Substitutions in a minibinder against a 2Fe-2S ferredoxin-type protein

The target was a 2Fe-2S ferredoxin-type domain-containing protein from an Acidobacteriota bacterium.

Target sequence: MHRDVNAVSNLVTFTPLGRTASAHPNETLLDVARRANAPLGASCGGVGICARCRVRVVSGSENLSPPTSIESRIGAARGFAADERMACQAVVRGDCAITTTYW

Starting binder sequence: GPGNGRKIELDEEVMDNFFEVVVGVVKLSKEERRKDVITLAKFYRRLSESDQKRLNEFIKRKVKESNFSEERKKEILKRYRELVKEIKEEIKNN

A model of the two together, with the target as the first chain:
């Protein structure tokens, strides 16, 4: 058997789309979403200013890097709920599930 | 990709978000805002020179039109100029 089942998985689930992808080291939710073809609003390359990559974390928020200072300031100005993140600023550190209002 | 082609569309929503960040970040010491400067530099470096000017003029106008006291407006603008200098230094060192 040549298949390796021991790979570490930081699995991101995009609900209710039924799509998943594993995050590589230092990848953000936006990076993983692009690889999984999970449609997110266009962003300006993930620099963290446009807030178009707004997502809600359904599970596994403890497995994401904490909000950045800039993310927190923009989130407050745009009325982000406590379970919402900018996908481009959330580095994946473990399994999580993400949704948007338009999936 | 070819010629890097990645441009930030600098619309009013993005400039408003930048304003909200500026107002918060300029209250911090230079050391406290170091990570913010790194992020802002990634954003700023993707702007053309003309868009950088347009953004800077937008920020000045937003401060002028704000409900801050005249004294606080002066302080924000002074510290914004310092912030832009820090951003440009970060771009130069990247």
């Amino acid at each position: 058997m040549h298949r390796d089942v021991n790979a570490v998985s930081n699995l991101v689930t995009f609900t209710p789309l039924g799509r998943t992808a594993s995050a590589h080291p230092n990848e953000t939710l936006l990076d993983v979403a692009r690889r999984a073809n999970a449609p997110l609003g266009a962003s300006c390359g993930g620099v963290g200013i446009c807030a178009r990559c707004r997502v809600r974390v359904v599970s596994g928020s403890e497995n994401l890097s904490p909000p950045t200072s800039i993310e927190s300031r923009i989130g407050a100005a745009r009325g982000f709920a406590a379970d919402e993140r900018m996908a481009c600023q959330a580095v994946v550190r473990g399994d999580c599930a993400i949704t948007t209002t338009y999936w | 990709g070819p010629g890097n082609g990645r441009k930030i569309e600098l619309d009013e929503e993005v400039m408003d978000n930048f304003f909200e960040v500026v107002v918060g970040v300029v209250k911090l010491s230079k050391e406290e805002r170091r990570k913010d400067v790194i992020t802002l530099a990634k954003f700023y470096r993707r702007l053309s020179e003309s868009d950088q000017k347009r953004l800077n003029e937008f920020i000045k106008r937003k401060v002028k039109e704000s409900n801050f006291s005249e004294e606080r407006k002066k302080e924000i603008l002074k510290r914004y100029r310092e912030l832009v200098k820090e951003i440009k230094e970060e771009i130069k060192n990247n």

All structures and effects on binding are a prediction model's presumably sensible guesses, not measurements.

Round 1. D36->I+F43->V ranked about level with the starting design, which remained the incumbent. In the binder's second helix, I36 still lay against target I70 but gave up the hydrogen bond to target S69, while the smaller V43 kept target I49 and lost V47. New contacts from binder V14 and F18 to target I49 may have compensated.

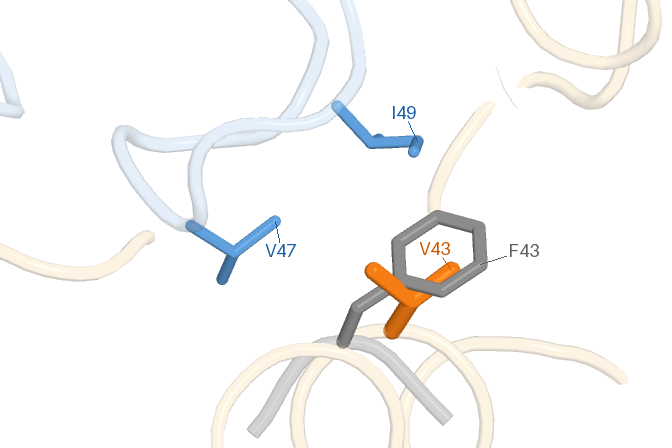
F43->V is shown beside target V47 and I49, with the old side chain gray, the new one orange and target residues blue. These views use one predicted model apiece and draw its polar contacts as dashes; some don't hold up in repeat predictions, and the text doesn't count them.

Round 2. D16->Y+N17->D was predicted to be harmful. In the binder's first helix, position 16 only grazed target R78 with either side chain. N17 had hydrogen-bonded to target R78 and the backbone of I49 and C50. Aspartate formed a salt bridge with R78 but shifted its backbone bonding to target A51, plausibly because it lacks asparagine's donor NH2 group.

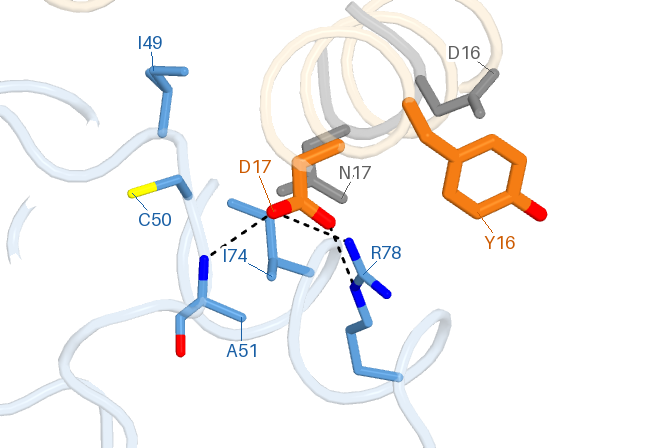
D16->Y+N17->D appears with target I49, C50, A51, I74 and R78.

Round 3. V21->M+L28->H ranked lower than the incumbent. In the first helix, methionine added target R73 to valine's contacts with I70 and I74, while loop position 28 stayed at the fringe of R73. Binder N17 lost its bond to the target C50 backbone, so the extra bulk may have disturbed a neighbour.

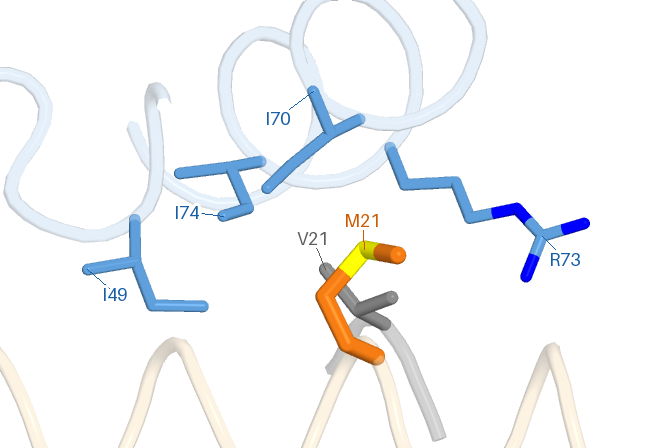
V21->M is drawn among target I49, I70, R73 and I74.

Round 4. N17->M+G24->Q gave a predicted loss. M17 rested against target I49, C50, I74 and R78 without any of asparagine's hydrogen bonds. Farther along the first helix, Q24 reached target R73, which glycine had hardly met. The added packing apparently did not repay the missing polar bonds.

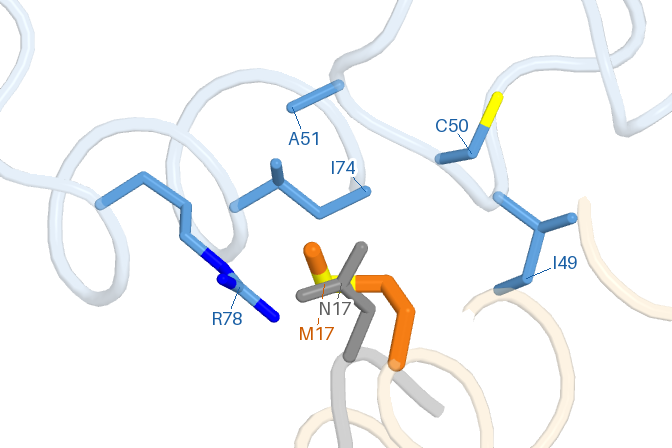
N17->M is shown with target I49, C50, I74 and R78.

Round 5. D36->K ranked far lower. Aspartate had bonded to target S69 and touched I70, but the variant could not be placed reliably on the target. A positive charge near target R73 was a possible cause, though there were no dependable contacts to confirm it.

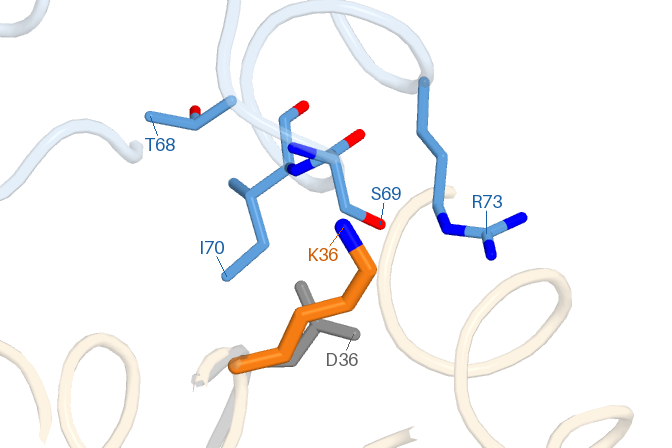
D36->K is laid onto the earlier design's pose beside target T68, S69, I70 and R73.

Round 6. G24->Q+K35->E ranked higher and became the incumbent. Q24 lay along target R73 and hydrogen-bonded to its backbone and side chain. In the second helix, E35 met target S69, where lysine had made no lasting contact, and binder D36 gained a salt bridge to R73. An amide and an added acid probably suited the surroundings of this arginine, although neither substitution was tested alone.

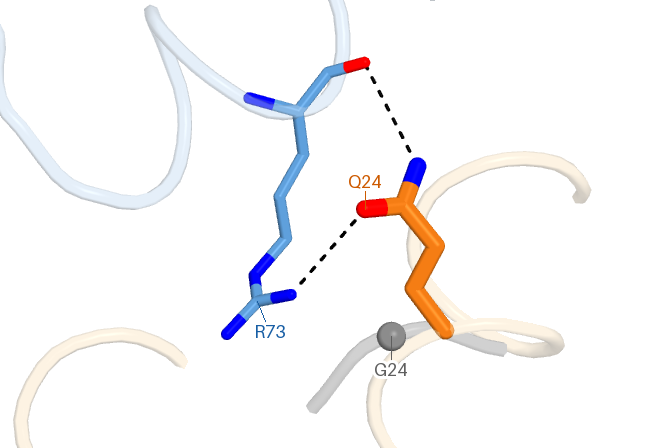
G24->Q is shown next to target R73.

Round 7. D36->K, now made in the new incumbent, was predicted to be very harmful. Lysine only brushed target S69, giving up the hydrogen bond there and the salt bridge to target R73. Binder Q24 also lost its bonds to R73. New salt bridges from binder D16 and E20 did not rescue the design, suggesting that charge reversal had disrupted a larger network.

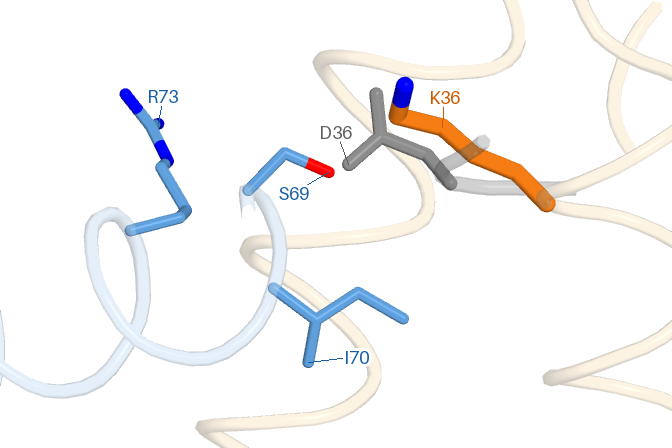
D36->K appears beside target S69, I70 and R73.

Round 8. N17->D+Q24->G brought a large predicted loss. D17 paired with target R78 but lacked the bonds to the target I49 and C50 backbone, while glycine surrendered the hold on target R73. The salt bridge from binder D11 to target R52 also disappeared. Weakening separate anchors together may explain the size of the drop.

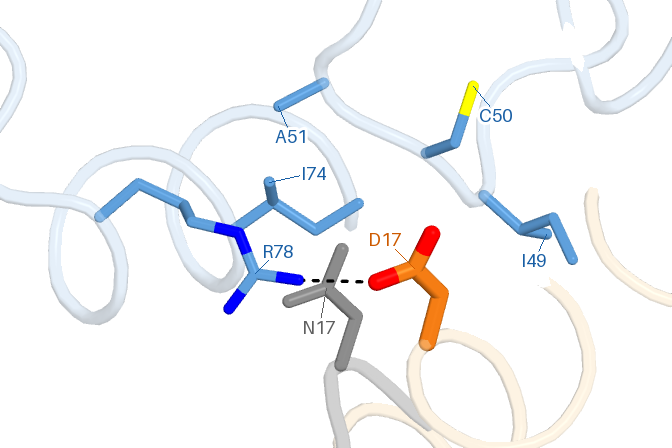
N17->D is drawn with target I49, C50, A51, I74 and R78.

Round 9. I8->L was predicted to be harmless, and the incumbent stayed. Either isomer at this binder loop position rested on target C44, suggesting that the contact tolerated a change in hydrophobic shape.

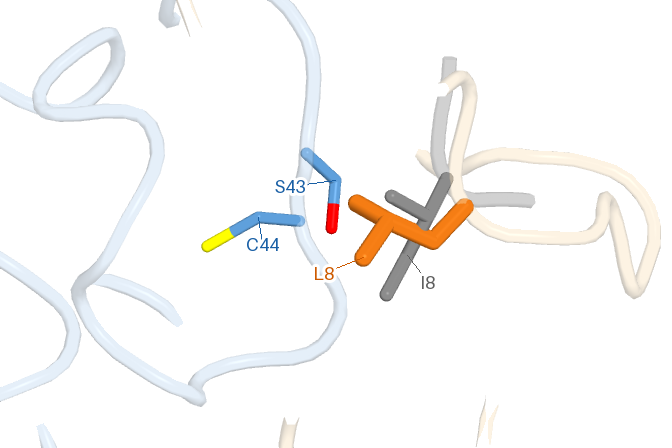
I8->L is shown near target S43 and C44.

Round 10. K7->Q+N17->I ranked lower. Binder loop position 7 stayed marginal, skimming target G45 instead of S43. I17 touched target C50, I74 and R78, but its hydrocarbon side chain could not hydrogen-bond. Binder Q24 also lost its bond to the target R73 side chain.

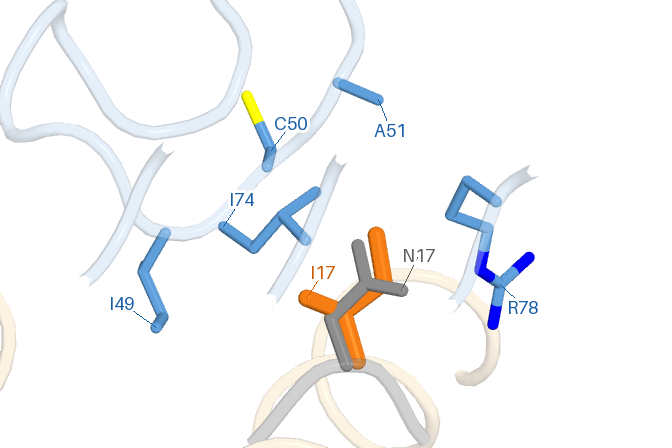
N17->I appears among target I49, C50, I74 and R78.

Round 11. N17->V alone produced a predicted loss. Valine fitted against target I49, C50 and I74 without hydrogen bonds, and binder V14, V21 and Q24 each lost contact or bonding with the target. This isolated the position and supported one reading of all its variants: neither an acid nor a hydrophobic group replaced an amide able both to donate to the target backbone and to accept from target R78.

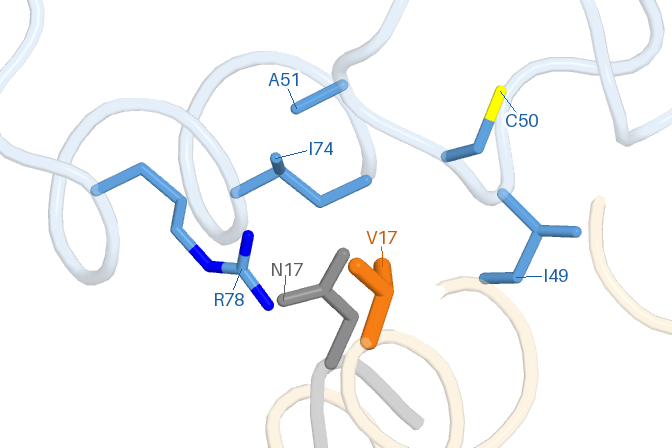
N17->V is shown with target I49, C50, I74 and R78.

Round 12. G5->S+D36->S ranked far below the incumbent. Binder loop residue G5 had made no persistent contact, whereas D36 had engaged target S69, I70 and R73. Removing the acid was therefore the likelier cause, but the variant's placement was too uncertain to show what had changed.

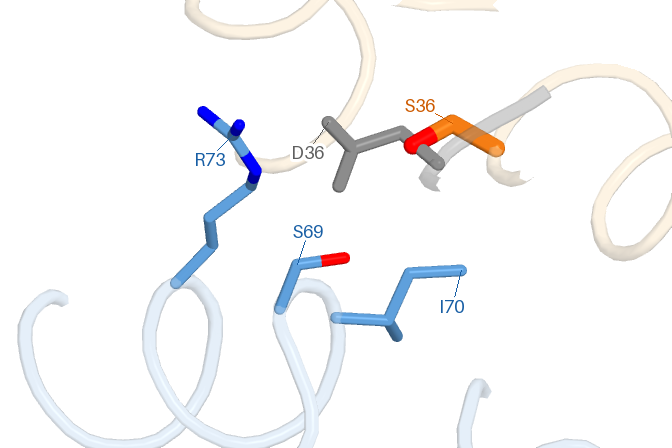
D36->S is drawn beside target S69, I70 and R73.

Round 13. V14->M was predicted to be helpful and was carried forward. In the first helix, valine had reached only target C50, while methionine spread across S43, C44, I49 and C50. Its long, flexible, nonpolar side chain presumably filled space along this target loop that valine had left open.

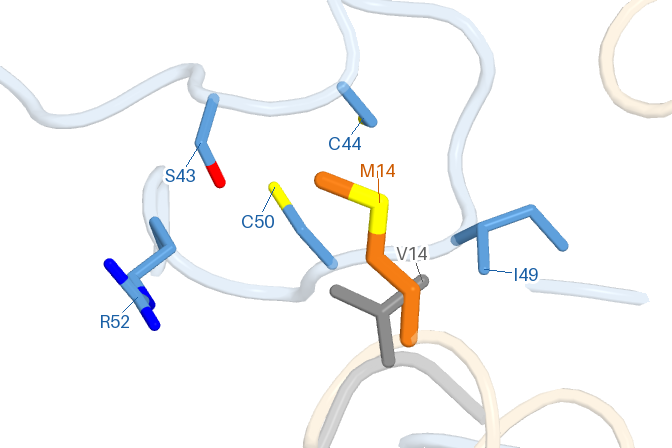
V14->M appears with target S43, C44, I49, C50 and R52.

Round 14. L28->E left the ranking essentially unchanged and was not kept. In the binder loop, glutamate formed a salt bridge with target R73, which leucine had scarcely reached. With binder Q24 and D36 already engaging that arginine, another partner may have had little to add.

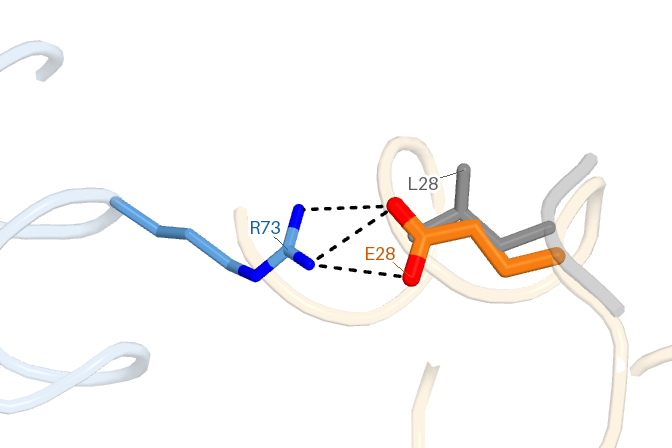
L28->E is shown beside target R73.

Round 15. V25->L+R79->A was predicted to be neutral, so the incumbent stood. Leucine in the first helix leaned on target R73 as valine had, and position 79 in the binder's fourth helix made no stable target contact in either form.

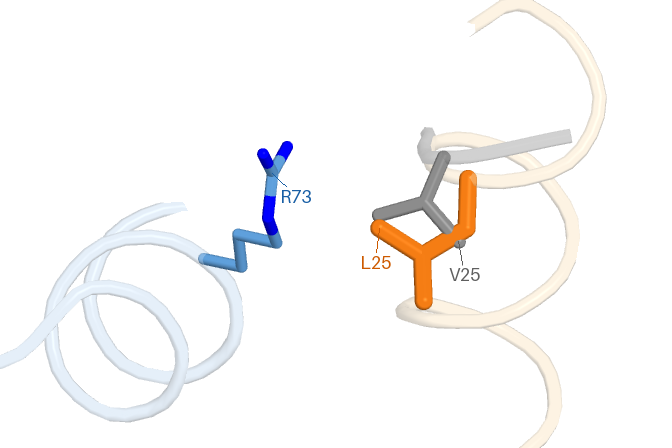
V25->L is drawn next to target R73.

Round 16. R79->A by itself ranked alongside the incumbent and was not adopted. Neither side chain engaged the target consistently, as expected for a position outside the interface.

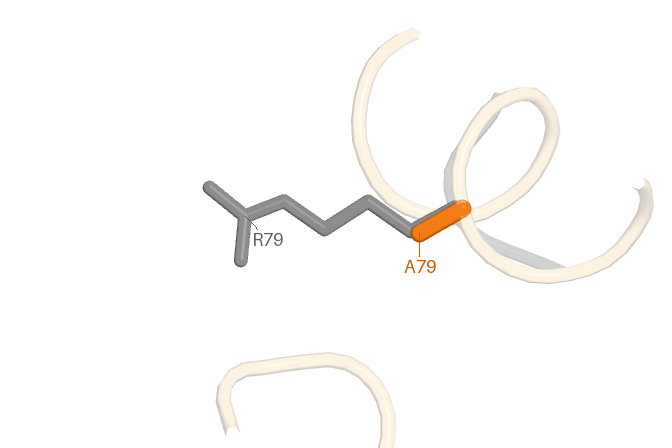
R79->A is shown with no target residue close enough to draw.

Round 17. L28->E+N67->G yielded neither a predicted gain nor a loss, and the incumbent remained. E28 again paired with target R73, while binder loop position 67 stayed out of the interface. Once more, an added salt bridge did not raise the ranking.

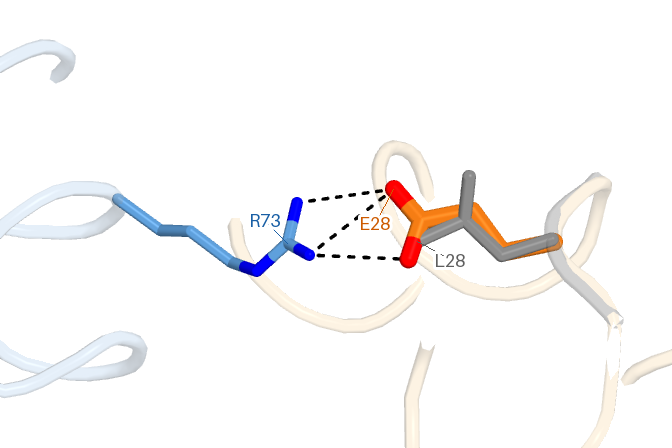
L28->E appears with target R73.

Round 18. M14->V+D36->E was predicted to be strongly harmful. Valine shrank the contact at position 14 back to target C50. Glutamate preserved the hydrogen bond to target S69 and the salt bridge to R73, so the contacts revealed no clear defect at position 36. Its extra length may have carried a cost, but this could not be separated from the loss of methionine.

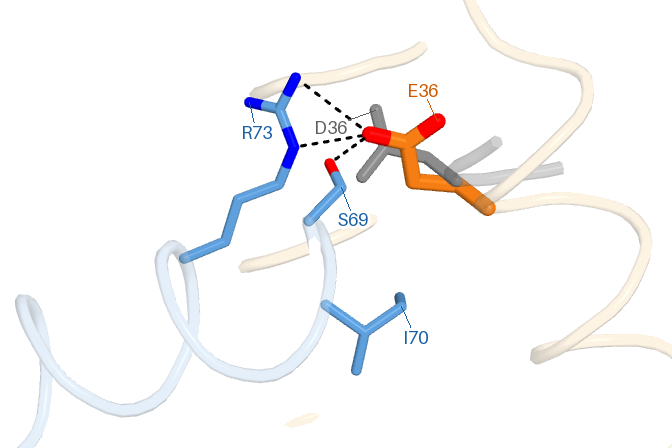
D36->E is shown among target S69, I70 and R73.

Round 19. D36->Y ranked much lower. Tyrosine touched target S69 but lost the hydrogen bond, the packing against target I70 and the salt bridge to R73. Binder V21 and V25 also parted from R73, suggesting that a bulky, neutral ring could not hold the arginine in place.

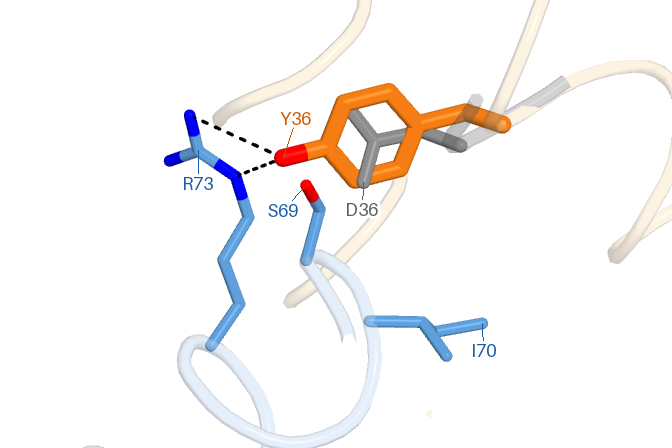
D36->Y is drawn beside target S69, I70 and R73.

The best design was the incumbent from round 13, carrying V14->M+G24->Q+K35->E. It ranked far higher than the start and had a confidently predicted interface.

Final binder sequence: GPGNGRKIELDEEMMDNFFEVVVQVVKLSKEERREDVITLAKFYRRLSESDQKRLNEFIKRKVKESNFSEERKKEILKRYRELVKEIKEEIKNN

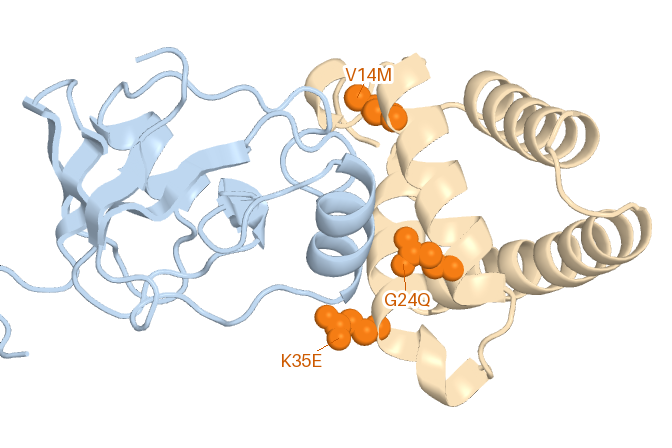
The whole final complex is shown with the target pale blue, the binder pale orange and the side chains from V14->M+G24->Q+K35->E as orange spheres.

The predictions favored a binder that engaged both the target loop from S43 to R52 and the helical surface from S69 to R78. Against the loop, they preferred a long nonpolar methionine at binder position 14, supported by packing from binder I8 and F43 and salt bridges from D11 and E13 to target R52. Between the two regions, they favored asparagine at position 17, whose amide linked the target loop's backbone to R78. At the target helix, they favored binder Q24 together with E35, and a short acid at position 36, providing polar partners for target S69 and R73 beside hydrophobic packing on I70 and I74.

The predictions disfavored acidic or hydrophobic replacements for binder N17, and lysine or tyrosine at position 36. Serine and glutamate there also fared badly, though only in paired substitutions, while isoleucine was tolerated alongside F43->V before the salt bridge to target R73 had formed. Changes at binder positions 8, 25, 67 and 79, or an extra acid at 28, offered no predicted gain.